# Side-chain recognition between a minibinder and a PadR domain

The target was the bacterial transcription regulator PadR N-terminal domain-containing protein: MGISTIKVLHSVAAGCCYGFDIMDATGLPSGTVYPALSRLERSGLLKARWEDHKKAQRDKRPARKYYTITRLGEAALDEAGAYIRELERMLPAAPGHAGTVRR

The starting design was a 74-residue minibinder: MHLESKNYDVFVFLEEDEGKKIFQLNLNHKKRKGEPGGQYMFYSLDEILDYIKNYKFEDKDFKEYLIEEIKKHF

Co-folded model of the target and the binder:
């Protein structure tokens, strides 16, 4: 699972359920976000639903697709998070992140 | 159906939602410029065309081309 896909999955776990909120939270363009959402849905890590038709009609906009994370998605996110933290420990300290000489 | 320009990637296809046939529009901006896209449901071709006519594309020629291609395909 690539970094962009992890960012998308995390944003959904954090409560972003619409594409624009996900783009804003991740800094990724829609041409990256929506293919990632499709892959995550096909893999069972997210569940896609449509907004309520009557609500969208009252708001005078089309119904939008939105996403919620599944249990499998939560597990995959936990695994991805652990992997990323391990890689971070393998990298040299970034310039300008002074103050913490570790442990 | 799939159409592409330098700034946009657009899919329009029939889908089912709870046993009903619907049209899905995926309107993707390739870069983080201009108006953001989305994934939208419509019940008719006219609704999609109306939405596209009112959408602010950076590529005005692409808007007209997209409208024509949707009419041809469906």
């Amino acid at each position: 699972m690539g970094i962009s896909t992890i960012k998308v999955l995390h944003s959904v776990a954090a409560g972003c359920c619409y594409g624009f909120d996900i783009m804003d939270a991740t800094g990724l363009p829609s041409g990256t976000v929506y293919p990632a959402l499709s892959r995550l849905e096909r893999s069972g890590l997210l569940k896609a639903r449509w907004e309520d038709h009557k609500k969208a009609q009252r708001d005078k906009r089309p119904a939008r697709k939105y996403y919620t994370i599944t249990r499998l998605g939560e597990a995959a996110l936990d695994e991805a998070g652990a992997y990323i933290r391990e890689l971070e420990r393998m990298l040299p300290a970034a310039p300008g992140h002074a103050g913490t000489v570790r442990r | 159906m799939h159409l592409e320009s330098k700034n946009y990637d657009v899919f329009v296809f029939l889908e089912e939602d709870e046993g009903k046939k619907i049209f899905q529009l995926n309107l993707n901006h390739k870069k983080r410029k201009g108006e953001p896209g989305g994934q939208y449901m419509f019940y008719s071709l006219d609704e999609i065309l109306d939405y596209i006519k009112n959408y602010k594309f950076e590529d005005k020629d692409f808007k007209e081309y997209l409208i024509e291609e949707i009419k041809k395909h469906f």

The site combined helical target residues, including F20, M23, S30 and Y34, with strand residues W50, K65 and Y67 and a loop spanning R61 to R64. The binder faced it mainly with a β-sheet. Strand 4 paired with the target through backbone hydrogen bonds, from binder Q39 to target K65 and from binder M41 to target A63.

Every structure and effect described here came from comparing computed models, and none was measured. Each variant was made from the best design so far, called the reference, and judged against it.

## 1. Q24M and F42W

Swapping Q24M and F42W together made the binder less likely to bind, by the model. Q24, on strand 3, had rested against target W50, and F42, on strand 4, against target P62. The variant could not be placed reliably on the target, so neither new side chain could be assessed or singled out as the cause.

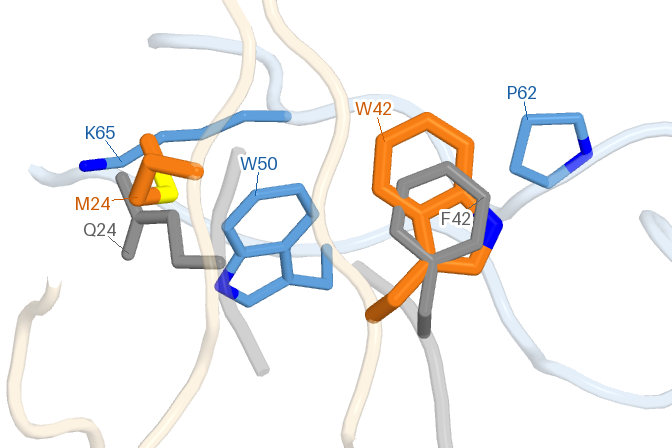
Q24M and F42W with target W50, P62 and K65, showing old side chains in gray, new ones in orange and target residues in blue. Each close-up shows one of several predicted models, with close polar atoms joined by dashes; the discussion ignores those that don't recur across predictions.

## 2. N26W

N26W brought a predicted loss. The asparagine, on strand 3, had made no consistent contact with the target, and with tryptophan the model found no dependable binding arrangement. The contacts therefore left the loss unexplained.

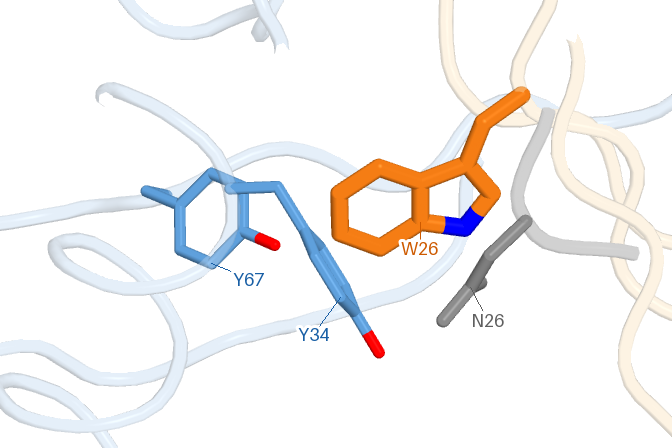
N26W with target Y34 and Y67.

## 3. N28D

N28D was predicted to be helpful, and the variant became the reference. On strand 3, the asparagine had lain against target S30 and Y34. The aspartate kept S30 but met M23 in place of Y34, while binder F11 gained contact with Y34. Since the two side chains are nearly the same size, the benefit may have come from a changed seating of the sheet against the target's helices.

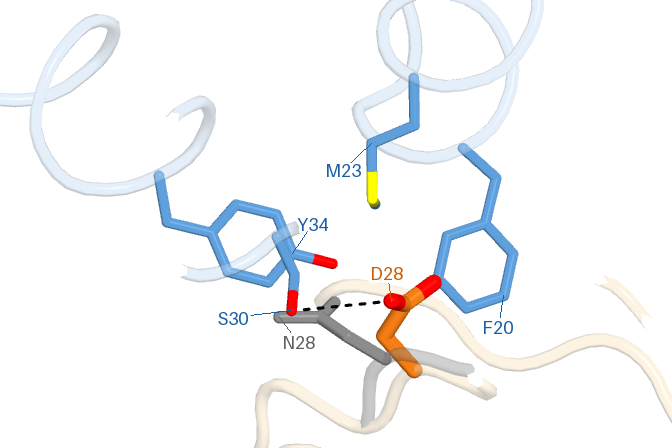
N28D with target F20, M23, S30 and Y34, the old binder superimposed on the new pose.

## 4. Q39E

The model rated the Q39E variant less likely to bind. Both side chains at this strand 4 position touched target Y34, K65 and Y67 and hydrogen-bonded to Y67, and the backbone bond to K65 survived. Unchanged contacts offered no explanation, though partly burying a charge usually costs more than burying a neutral amide.

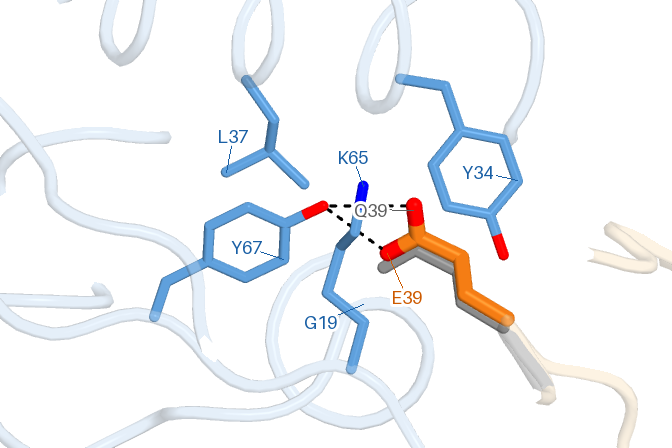
Q39E with target Y34, K65 and Y67.

## 5. D9N and Q24N

Together, D9N and Q24N were predicted to be harmful. On strand 2, D9 had hydrogen-bonded to target S30 and the backbone of G31, and N9 kept only the S30 bond. The shorter N24 still touched target W50 but lacked the bond Q24 had made to target K65. Binder Q39 also lost its packing against target Y67. The thinner hydrogen-bond network plausibly mattered, but the two swaps could not be separated.

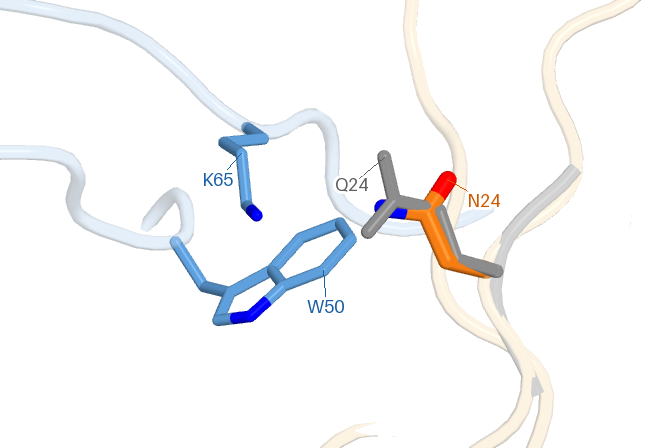
Q24N with target W50 and K65.

## 6. D17E

A predicted loss followed from D17E. The aspartate, on strand 2, had leaned on target W50, whereas the glutamate made no lasting contact. The charge was unchanged, which suggested that the more flexible side chain failed to settle against the ring.

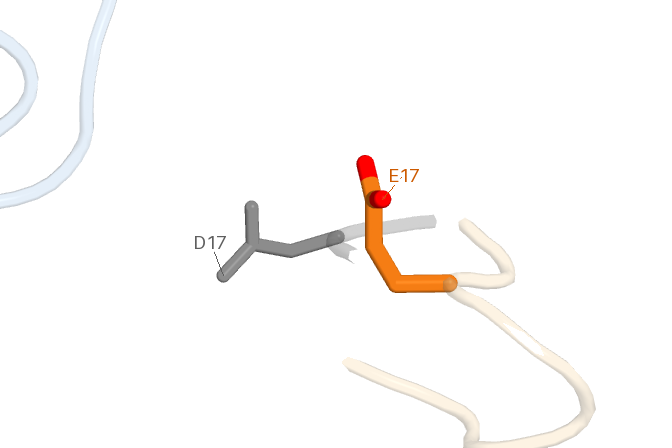
D17E, the old binder superimposed on the new pose, with no target residue near enough to draw.

## 7. N26W

N26W, now made alongside D28, produced a large predicted gain and was carried forward. In this reference, N26 had touched only target Y34. The tryptophan reached target G19, F20, M23, S30, Y34 and L37 and hydrogen-bonded to S30. Its broad indole ring apparently filled a mostly nonpolar pocket among the helices while retaining a polar anchor.

The neighbors adjusted. Binder D9 and F11 gained packing against target S30, and binder F13 against target Y34. The D9 hydrogen bond to target S30, the Q24 bond to target K65 and the Q39 contact with target Y34 disappeared.

The same swap had been unfavorable in variant 2, which differed only in having N28. Its predicted value thus depended on a neighbor along the strand.

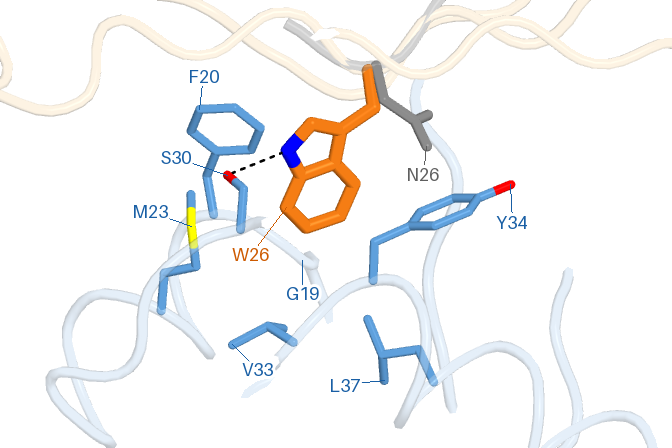
N26W with target G19, F20, M23, S30, Y34 and L37.

## 8. M41E

With M41E, the binder was far less likely to bind, by the model. The methionine, on strand 4, had packed against target W50 and A63 while its backbone paired with A63. The variant had no trustworthy pose. A carboxylate was probably ill suited to this nonpolar spot beside the strand pairing.

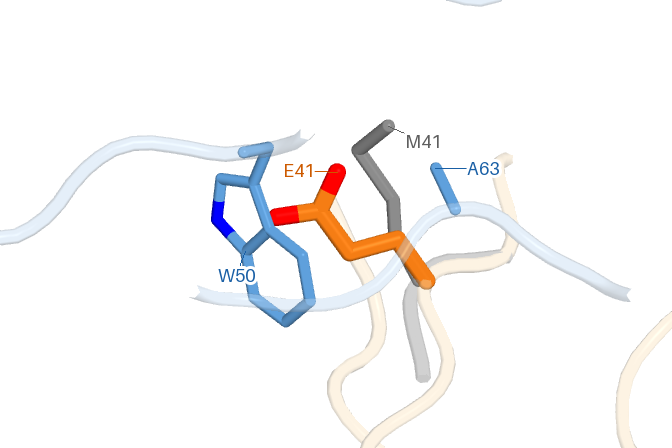
M41E with target W50 and A63.

## 9. D28E

D28E caused a large predicted loss. The aspartate had fitted against target F20, M23 and S30, with a hydrogen bond to S30, and with glutamate the binder's placement became uncertain. Keeping the charge was evidently not enough. The extra methylene may have put the carboxylate where it could not bond well.

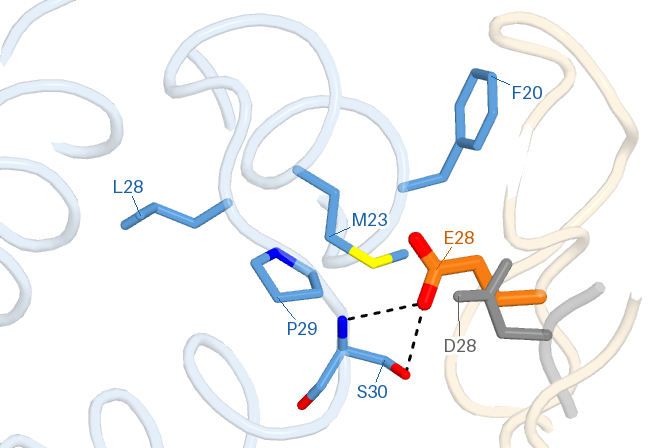
D28E with target F20, M23 and S30.

## 10. E15L

E15L was predicted to be very harmful. From strand 2, the glutamate had formed a hydrogen bond with target W50 and a salt bridge with target K65. A leucine side chain can make neither, and no reliable complex emerged. The carboxylate seemed to be an important link between these two target residues.

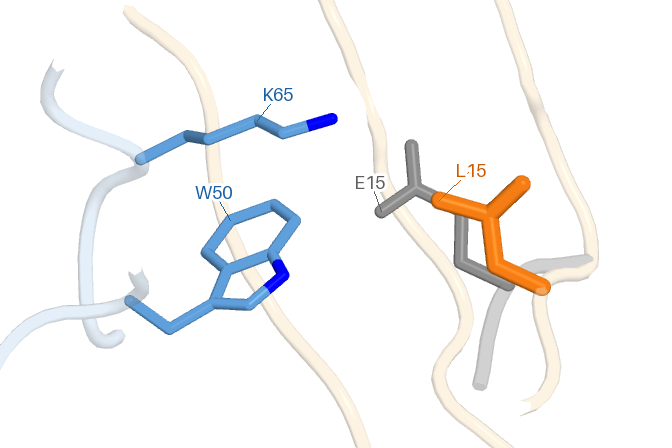
E15L with target W50 and K65.

## 11. F13K and D17Y

The strand 2 pair F13K and D17Y gave a predicted gain and entered the reference. F13 had packed against target Y34, which K13 only grazed. Y17 kept the contact with target W50, now offering it an aromatic ring. Binder Q39 gained a hydrogen bond involving the backbone with target Y18, and binder Q24 lost contact with target Y34. Better packing on W50 was a plausible cause, but neither swap was tried alone.

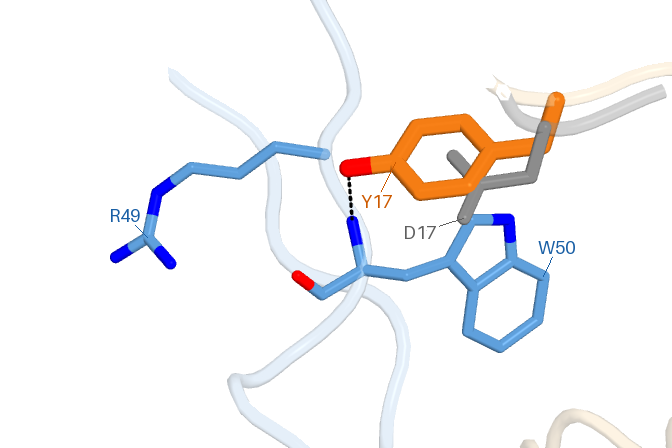
D17Y with target R49 and W50.

## 12. D28N and M41Q

Combining D28N with M41Q led to a large predicted loss, and the model could not position the variant with confidence. D28 had touched target F20 and hydrogen-bonded to target S30, while M41 had packed against target W50. The swaps restored the N28 and W26 pairing of variant 2 and put a polar group where glutamate had fared badly. Either or both could have been responsible.

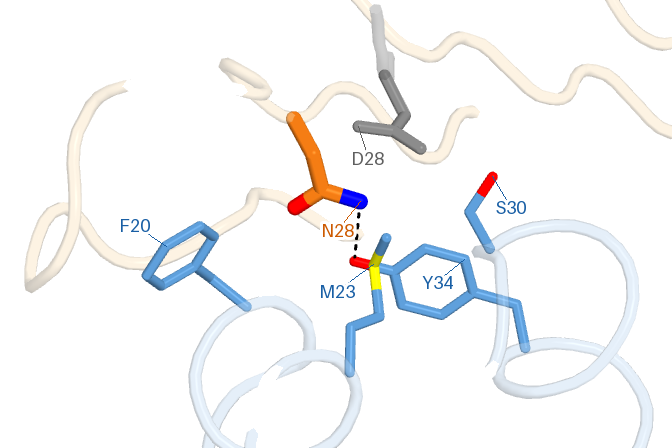
D28N with target F20, M23, S30 and Y34.

## 13. W26D

W26D left the binder much less likely to bind, by the model. Of the tryptophan's contacts across the helical pocket, the aspartate retained only target Y34. Binder E15 also lost its links to target W50 and K65. Binder D9 traded packing for a hydrogen bond to target S30, and binder Q24 and Q39 regained target K65 and Y34, respectively. These recoveries apparently could not make up for the vacated pocket.

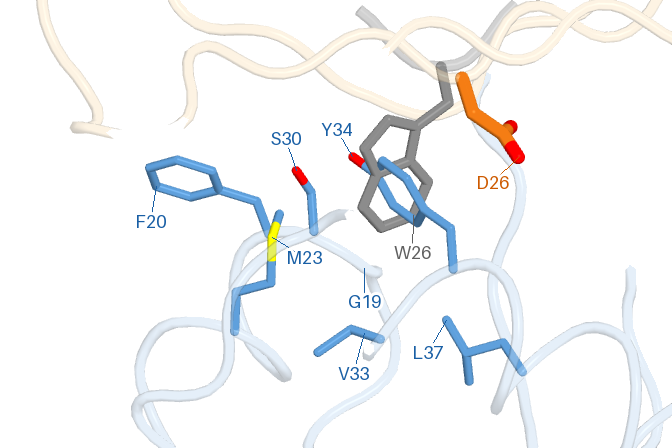
W26D with target G19, F20, M23, S30, Y34 and L37.

## 14. W26N

For W26N, the model predicted a large loss. The asparagine likewise reached only target Y34. Binder D9 gained a hydrogen bond to target S30 and binder D28 one to target Y34, but binder F11 lost Y34 and binder E15 lost its bond to target W50. Since neutral and charged replacements both fared poorly, the missing ring was a likelier cause than charge.

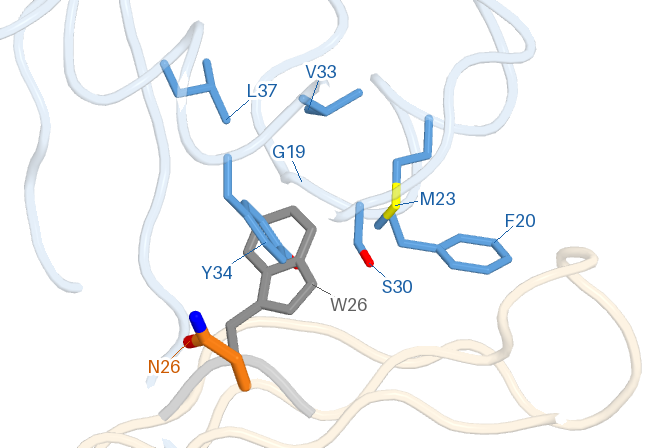
W26N with target G19, F20, M23, S30, Y34 and L37.

## 15. M41L

M41L was predicted to be harmless, but without a gain it was not adopted. Leucine preserved the packing on target W50 and the backbone bond to target A63, and also packed against A63. Binder Q39 lost its bond to target Y18. Set beside M41E, this suggested that nonpolar character mattered more than methionine's exact shape.

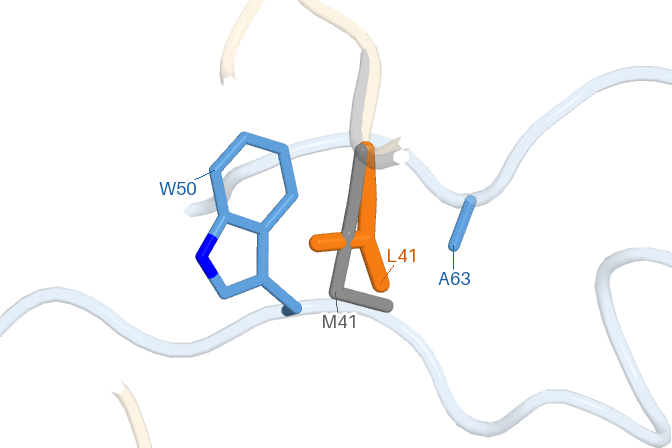
M41L with target W50 and A63.

## 16. D28K

D28K made little predicted difference, so the reference kept D28. The lysine gave up target S30 and lay against target F20 and M23, presumably using its hydrocarbon stem. In the adjoining loop, binder G34 gained a hydrogen bond to target D24, P36 a contact with target R61, and G37 a backbone bond to target F20. Meanwhile, binder W26 lost target L37, R32 lost its salt bridge to target D24, and Q39 its bond to target Y18. The exchanges seemed to balance, and a negative charge at position 28 was not essential in the model.

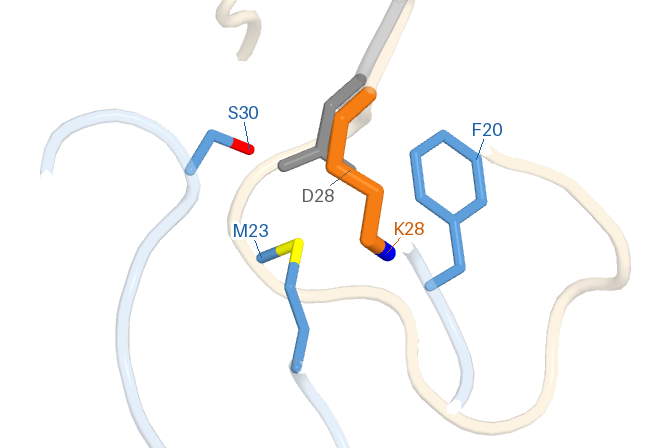
D28K with target F20, M23 and S30.

## 17. E15K and Y40V

E15K with Y40V was predicted to be strongly harmful. K15 placed a positive charge near target K65, where E15 had made a salt bridge and also bonded to target W50. On strand 4, V40 kept target P62 and R64 but exchanged R61 for A63. Binder Q39 gained a hydrogen bond to target K65 and lost the one to Y18, and binder Y43 met target H53. Charge repulsion would agree with the E15L result, although the valine's share remained unknown.

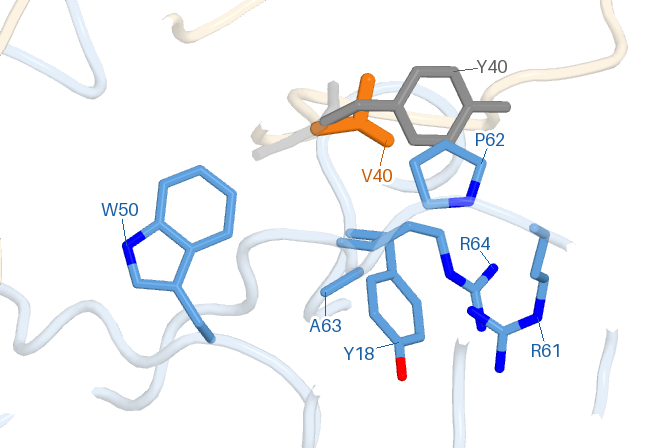
Y40V with target R61, P62, A63 and R64.

## The resulting design

The best design was variant 11, which carried F13K, D17Y, N26W and N28D: MHLESKNYDVFVKLEEYEGKKIFQLWLDHKKRKGEPGGQYMFYSLDEILDYIKNYKFEDKDFKEYLIEEIKKHF

By the model, it was far more likely to bind than the starting design, and its interface was predicted with confidence.

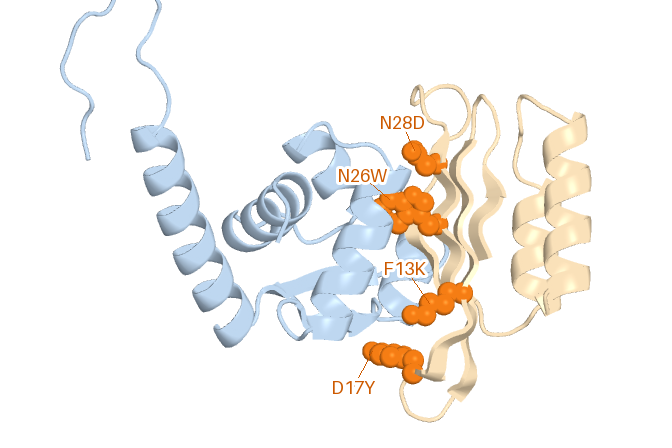
The final complex, with the target in pale blue, the binder in pale orange and side chains that differ from the start as orange spheres.

## What the predictions favored

In the helical pocket lined by target F20, M23, Y34 and L37, the predictions favored tryptophan at binder position 26 over small polar residues. This depended on binder position 28, where aspartate or lysine served, glutamate did not, and asparagine appeared beside W26 only in unfavorable variants.

Around target W50 and K65, they favored glutamate at binder position 15 and methionine or leucine at 41. Tyrosine at 17 belonged to a helpful pair with lysine at 13. Along the paired strand, neutral Q39 was preferred, while binder Y40 and F42 covered target P62, though neither was tested alone.

The swaps to avoid were those that emptied the pocket, removed the carboxylate facing target K65, or put glutamate at binder position 17, 28, 39 or 41.